# Reading a nanobody interface on acetoacetate decarboxylase

An arginine stands out on this target surface: a strand holds its positive charge close to a proline-rich loop that ends in an acid. A binder here has to satisfy both charge and greasy surface. The target is acetoacetate decarboxylase from Pseudomonadota, possibly one domain of it, and the binder is a nanobody. Every structure and every verdict below comes from computation; nobody has tested these designs at the bench.

Target sequence: MMVDKRLEPEELPYPLPPWRHRFRTLSVYCEVDEAALARRVPAPLSLCSNIVQVTVMHFESTVPDRPYFDSAVIARVRYGERTGGNWVHAFTSTDQVLSGTRELWGYNMKLAQIGLHVDQDRIWGHTARLGQTLIEIDMATGGPAVPVPDMFPRLFVKALPETERPEAVDRQVVMMVADTEVTQTLWGEGLLRLASGGADPLGELQPGRVLGASYVAGNQVLNWGRIVTEAVQ

Starting nanobody: EVQLLESGGGLVQPGGSLRLSCAASGRSISTYNMAWFRQAPGKERELVSEIESNGFIIYADSVKGRFTISRDNSKNTLYLQMNSLKPEDTAVYYCNALLNTPYSTESYWGQGTLVTVSS

The predicted pose of the binder on its target:
């Protein structure tokens, strides 16, 4: 029996791509415990570095037509010849983005309270979930750019559960390259704290040396992704 | 389009040194993440080292402290200085240039250069 596979906008609690934003992103780059980080990287991806990007992001968007926040711990990962960033811990502030990012691109998203604040030469962000503060990052602006891992494109493992059994419908590696126009970049010294709460064991990463912090603003378009799953031997 | 040509391979005794070069043509490598991979007979190709366009460097654990990756954008060339060579470093070494664009990934490979470490 043939089933029509088309999706109408009314069938979804979120708009289909492209999503269009003005964005602001605060990031602190630091070393973490490599074994703890490696355990968070979903198969079949592999870890490239023990340096993470801890980030809090704000989006003013026309699609979806509401502002929202994301935050993440991002690891540099490899899949075959491809490298990119995986959001090993991922959070968003709205239900629409939660469902959309998980279902469209395979983000490992959870709902959280997230904020990002700018005051002259200080920028800071935070994430809390179920009454527990998980992420706090802070930047004092001023200083040169420092080399940090390239966390693009995004590489995710989309593994939505089947209805009848504890299996994924498909397990696919999804690559997404955001179309980005950067309008501002600031570098500075960063501070961070990661903490554990309930089902969110961020403190196990044991952050250490900070490489630096950046604040990046611009415009971006999140388009449809590409399935890049290989026939693996 | 980027064409990559490796050179500098050869036969060397354990404990010796070699310097590999990868000459690029067609386009500047300044915006590319550049890497060395190697493949021993019967084994999978593995990352040796990567230097990103922003200068960030990654080494495989097996080569840390012995190998040094560098790039010279003015000469459009990637290098790998290999010191304290061991028989297990024997492989064909490949140069790779990688660039992600909004809609695709560009990945270019050289033909490889053979490094043999034996008595």
């Amino acid at each position: 029996m043939m089933v029509d596979k088309r999706l109408e906008p009314e069938e979804l609690p979120y708009p289909l791509p492209p999503w269009r934003h003005r964005f602001r992103t605060l990031s602190v780059y630091c070393e973490v415990d490599e074994a703890a980080l490696a355990r968070r990287v979903p198969a079949p991806l592999s870890l490239c570095s023990n340096i993470v990007q801890v980030t809090v992001m704000h989006f003013e968007s026309t699609v979806p037509d509401r502002p929202y926040f994301d935050s993440a711990v991002i690891a540099r990962v490899r899949y075959g010849e491809r490298t990119g960033g995986n959001w090993v811990h991922a959070f968003t502030s709205t239900d629409q983005v939660l469902s959309g990012t998980r279902e469209l691109w395979g983000y490992n998203m959870k709902l959280a309270q997230i904020g990002l604040h700018v005051d002259q030469d200080r920028i800071w962000g935070h994430t809390a979930r179920l009454g527990q503060t998980l992420i706090e990052i802070d930047m004092a602006t001023g200083g040169p750019a420092v080399p940090v891992p390239d966390m693009f494109p995004r590489l995710f493992v989309k593994a939505l559960p089947e209805t009848e059994r504890p299996e994924a419908v498909d397990r696919q590696v999804v690559m997404m390259v955001a179309d980005t126009e950067v309008t501002q970049t600031l570098w500075g010294e960063g501070l961070l704290r990661l903490a554990s709460g309930g089902a969110d064991p961020l403190g196990e990463l044991q952050p250490g040396r900070v490489l630096g912090a950046s604040y990046v603003a611009g415009n971006q378009v999140l388009n449809w992704g590409r399935i890049v799953t290989e026939a693996v031997q | 389009e980027v064409q990559l040509l490796e050179s500098g391979g050869g036969l060397v005794q354990p404990g010796g040194s070699l310097r590999l070069s990868c000459a690029a043509s067609g386009r500047s490598i300044s915006t590319y993440n550049m890497a060395w991979f190697r493949q021993a007979p019967g084994k999978e190709r593995e990352l040796v080292s990567e230097i990103e366009s922003n200068g960030f460097i990654i080494y495989a654990d097996s080569v840390k402290g012995r190998f040094t990756i560098s790039r010279d954008n003015s000469k459009n060339t990637l290098y790998l200085q290999m010191n304290s060579l061991k028989p297990e470093d024997t492989a064909v070494y490949y140069c790779n240039a990688l660039l992600n664009t909004p809609y695709s990934t560009e990945s270019y490979w050289g033909q490889g250069t053979l490094v043999t470490v034996s008595s």

Residues are numbered along each chain as shown. The arginine is the target's R76, and the loop runs P147, V148, P149, D150. In the starting model, binder residues E50 and E52 form salt bridges with R76, while F56 packs on the loop.

## CDR2 and the proline loop

What happens with N54Y/G55A in CDR2 and S104G/T105V in CDR3?

Result: the design ranks lower, and the start remains the running best. N54's side chain had hydrogen-bonded to the backbone of the target's V148, while the other three residues made only slight contacts. The new model is too uncertain to show what replaced them. Losing N54's bond may contribute, but the four edits can't be separated.

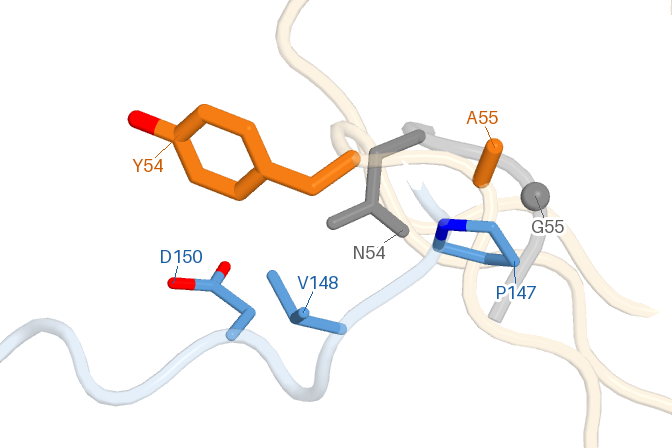
N54Y and G55A near target residues P147, V148 and D150, with the old side chains in gray, the new ones in orange and the target's residues in blue. Only one of the repeated predictions is pictured each time, with dashes for its possible hydrogen bonds; the discussion ignores those that don't recur across predictions.

What do E52M/F56Y/I58W in CDR2 do, together with T105V in CDR3?

Result: computed binding goes up, and all four edits are carried forward. M52 gives up E52's salt bridge with R76 and its hydrogen bond to D150's backbone, but still packs on R76, P149 and D150. Y56 keeps F56's packing on I51 and the proline loop and adds a hydrogen bond to S49. W58 covers S49 as well as C48, and V105 now packs on R82. One plausible factor is that M52 no longer places a negative charge beside the acidic D150, though the gain belongs to the group.

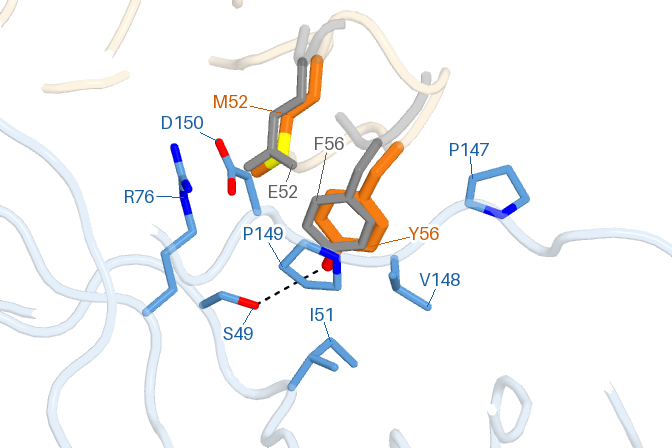
F56Y and E52M near target residues S49, I51, R76, P147, V148, P149 and D150.

How does the running best take N54H/G55I in CDR2 with L98F/Y103R in CDR3?

Result: it ranks far lower, and the edits are dropped. Before them, L98 packed on the target's T83, and Y103 packed on V177, hydrogen-bonded to D179 and made a backbone hydrogen bond to R226. No reliable new contacts can be read. R103 would bring positive charge near R226, a possible problem, but one edit among four.

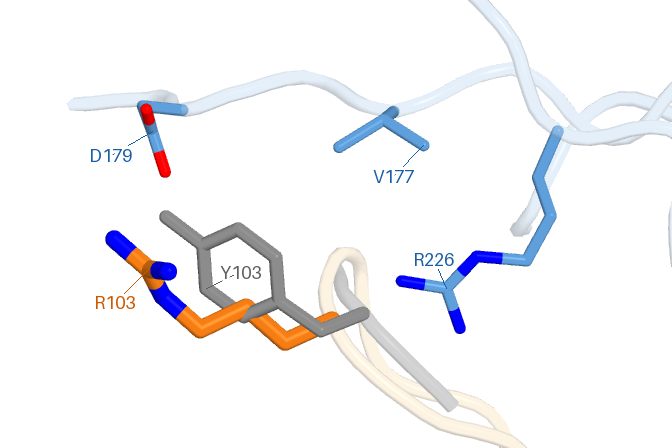
Y103R laid onto the earlier design's pose, near target residues V177, D179 and R226.

What does Y56F do on its own in CDR2?

Result: a predicted gain, so F56 joins the running best. The hydrogen bond to S49 goes, while packing on I51, P147, V148 and P149 stays and extends to L211. The apolar ring may suit these largely apolar neighbors. Nearby, W58 trades its packing on C48 for I51 and a hydrogen bond to N50, and the binder's K64 gains a salt bridge with E31.

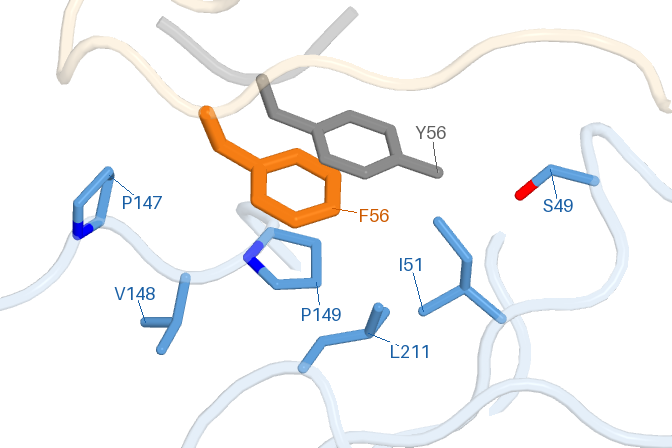
Y56F near target residues S49, I51, P147, V148, P149 and L211.

## CDR3 beside E81

Position 98 lies in CDR3, near the target's E81 and T83. What does L98K do there?

Result: the edit is predicted to strengthen binding, and K98 is kept. L98 had packed on T83; K98's side chain instead hydrogen-bonds to E81's backbone. Lysine's positive charge should also be at ease near this acid. The whole pose shifts, bringing a hydrogen bond from N33 to D150 and one from W58 to C48's backbone, while F56 loses L211.

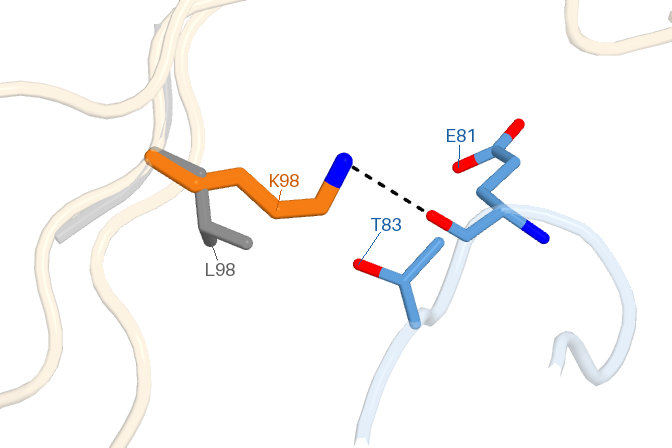
L98K near target residues E81 and T83, with the old binder laid onto the new pose.

Can the interface take N33K in CDR1, E50D/F56N in CDR2 and Y103W in CDR3?

Result: the set ranks far lower and is set aside. It replaces N33's hydrogen bond to D150, E50's salt bridge with R76 and F56's packing on I51 and the proline loop; Y103 had only light contact with V177 and N223. The model is too unsure to show the new arrangement. Polar N56 probably suits the apolar surroundings poorly, but no single edit can be blamed.

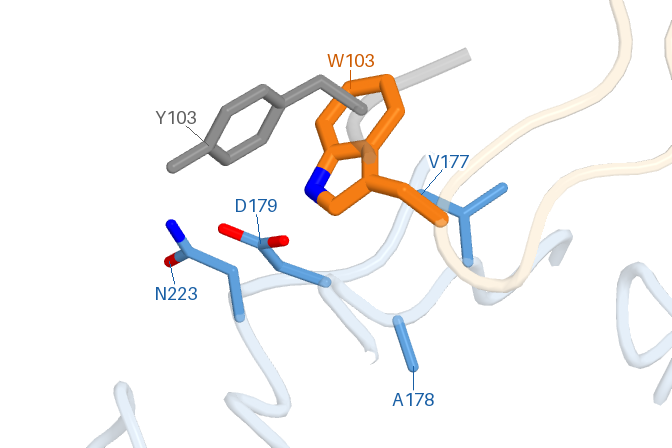
Y103W laid onto the earlier design's pose, near target residues V177, A178, D179 and N223.

What if K98V is the only edit?

Result: computed binding goes down sharply, and K98 stays. V98 merely grazes E81 and T83, and valine's side chain can't form the lysine's hydrogen bond to E81's backbone. N33's bond to D150 and W58's to C48's backbone vanish too. F56 regains L211, so extra packing there does not make up the difference.

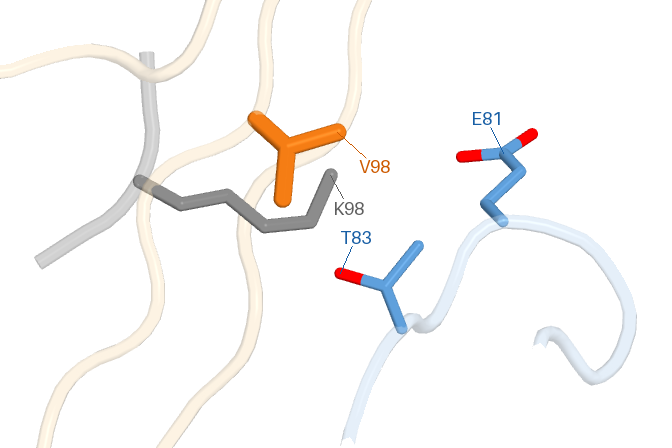
K98V near target residues E81 and T83.

## Position 56 and its neighbors

What does F56Y do alone, now that K98 is in place?

Result: it ranks far lower, and F56 remains. F56 packs on I51, P147, V148 and P149, but the tyrosine model is not clear enough to compare. Y56 held a well-defined place in an earlier running best, so the contacts leave this drop unexplained.

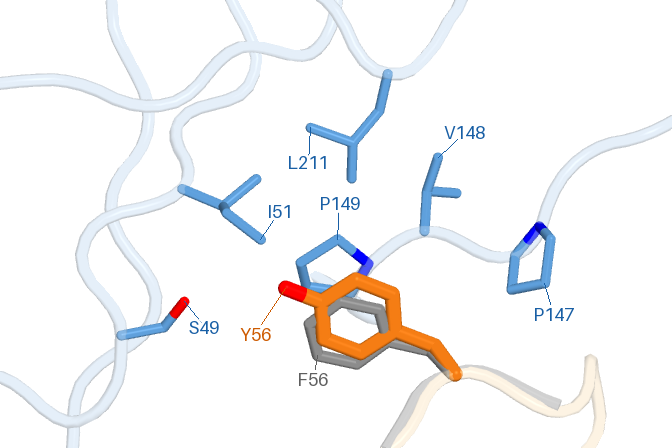
F56Y laid onto the earlier design's pose, near target residues S49, I51, P147, V148, P149 and L211.

And N54R/F56Y/W58R in CDR2 with Y103N in CDR3?

Result: a large predicted loss, leaving the running best unchanged. At stake are N54's hydrogen bond to V148's backbone and W58's contacts with C48 and S49, and no dependable pose shows what follows. R58 lacks tryptophan's broad aromatic surface, which may matter, but F56Y already did badly alone in this same background.

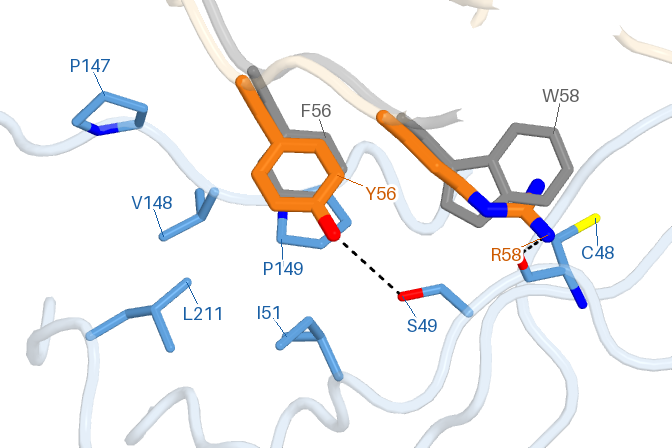
F56Y and W58R near target residues C48, S49, I51, P147, V148, P149 and L211.

## Position 103 in CDR3

What does Y103S do by itself?

Result: the edit is predicted to impair binding, and Y103 stays. The tyrosine touches V177 and N223 lightly; the serine touches only V177, also lightly. P102 gains packing on T180, without rescuing the ranking. Serine's smaller size offers less surface, a likely part of the loss.

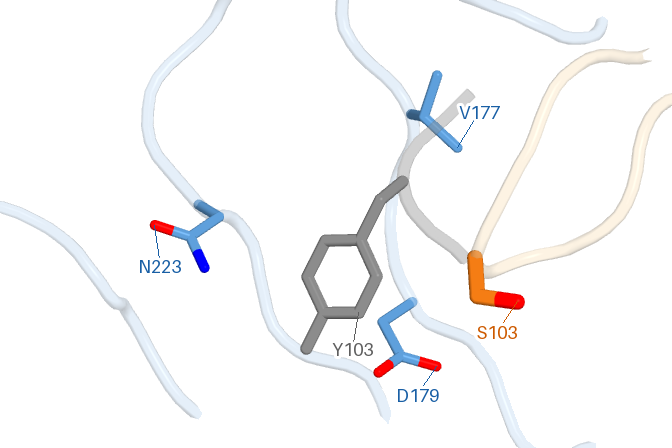
Y103S near target residues V177, D179 and N223.

How do F56Y in CDR2 and T101K/Y103W/S107D in CDR3 fare together?

Result: the design ranks higher, and all four edits enter the running best. Y56 again hydrogen-bonds to S49 while packing on I51 and the proline loop. W103 packs on D179, V221 and N223, and its backbone hydrogen-bonds to R226. K101 only skims V177, as T101 did, and position 107 has no steady target contact before or after. W103's large aromatic surface may help, but credit stays with the set.

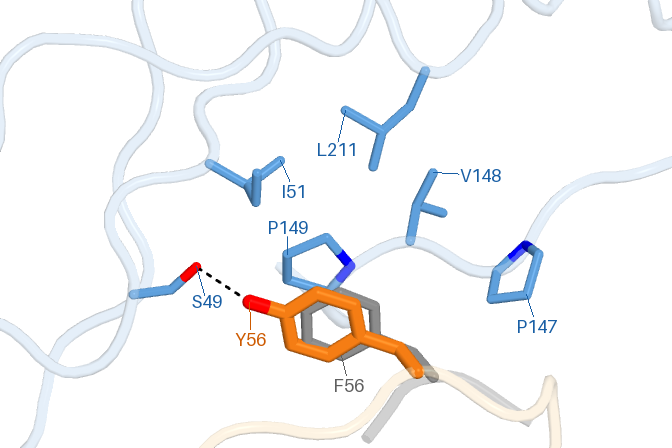
F56Y near target residues S49, I51, P147, V148, P149 and L211.

## Both loops together

What do N54F/Y56W/W58Q in CDR2 and S104M in CDR3 do?

Result: computed binding goes down by a large margin, and none is kept. F54 takes over packing on I51 and the proline loop but loses N54's hydrogen bond to V148's backbone. W56 moves to S49, N50 and I51. Q58 still packs on C48 and hydrogen-bonds to the backbone of the target's L47, while M104 scarcely meets V177. The pose shifts, and M52 loses P149. E50 and N100 gain polar contacts, so the contact changes give no simple account of the drop.

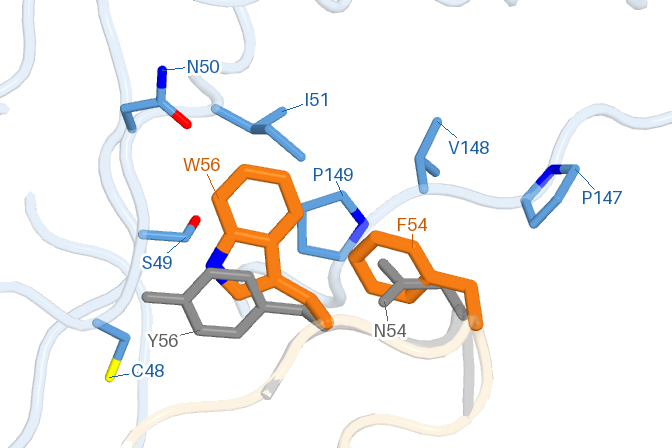
Y56W and N54F near target residues C48, S49, N50, I51, P147, V148 and P149, with the old binder laid onto the new pose.

What if W58I in CDR2 and K98L/K101T/W103Y in CDR3 restore four starting residues?

Result: the set ranks far lower, and the running best stands. It removes W58's packing on C48 and S49, K98's bond to E81's backbone and W103's packing on D179, V221 and N223. The new pose can't be trusted in detail. Leucine cannot replace lysine's polar contact, one probable cost among several.

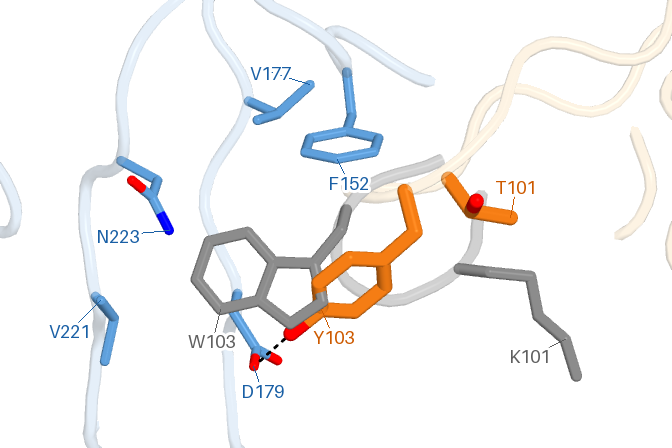
W103Y and K101T near target residues F152, V177, D179, V221 and N223.

## Position 100, facing D150

What does N100S do in CDR3?

Result: the ranking is essentially level, so N100 is retained. N100 hydrogen-bonds to D150 and to F152's backbone and packs on F152; S100 barely reaches D150. P102 moves its packing from D179 to F152, and W103 loses V221 and N223. Why these losses cost so little is not clear from the contacts.

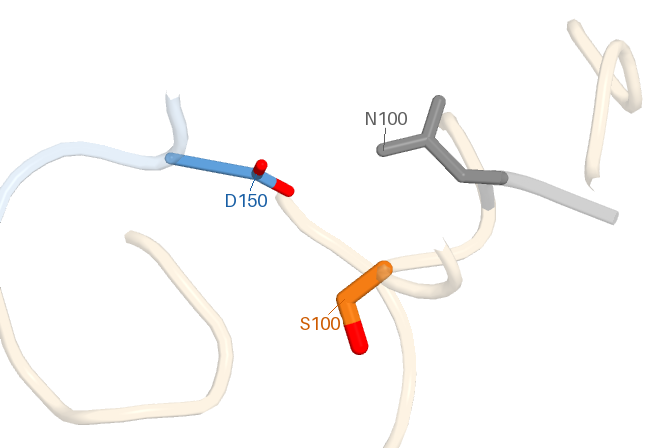
N100S near target residue D150, with the old binder laid onto the new pose.

The overall best is therefore the design carrying E52M/F56Y/I58W/L98K/T101K/Y103W/T105V/S107D, which ranks far higher than the start.

Final nanobody: EVQLLESGGGLVQPGGSLRLSCAASGRSISTYNMAWFRQAPGKERELVSEIMSNGYIWYADSVKGRFTISRDNSKNTLYLQMNSLKPEDTAVYYCNAKLNKPWSVEDYWGQGTLVTVSS

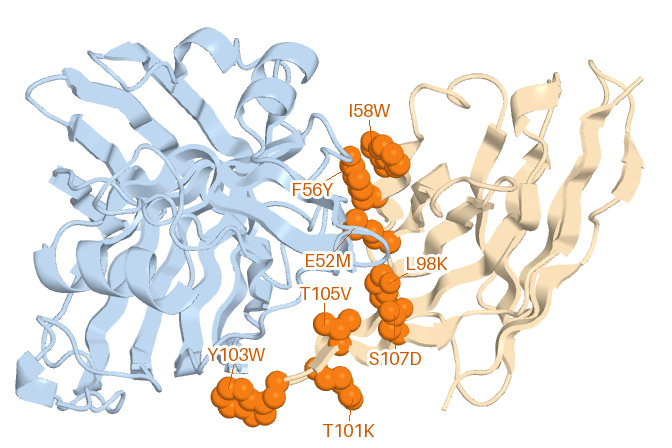
The whole final complex, with the target in pale blue, the binder in pale orange and the side chains that differ from the start as orange spheres.

## What this target wants from a binder

The clearest lesson is at position 98. The predictions favor a lysine reaching E81's backbone: it helped when it replaced leucine, and valine in its place hurt badly.

Position 56 favors an aromatic ring against I51 and the proline loop, but the choice of ring depends on the rest of the design. Phenylalanine beat tyrosine in one background and again when tyrosine was tried alone later, yet tyrosine returned in the final set. Tryptophan and asparagine appeared only in sets that ranked far lower.

At 103, avoid shrinking to serine. Tryptophan makes broad contacts in the final model, though it also appeared in a failed set. Tryptophan at 58 and methionine at 52 look favorable, with credit shared among edits. Keeping N54, for its bond to V148's backbone, and E50, for its salt bridge with R76, is prudent: every set that changed either ranked lower, though never through that edit alone. Position 100 tolerates serine.

One caution remains untested: the binder's D61 sits near the target's E34, and two negative charges so close are best avoided.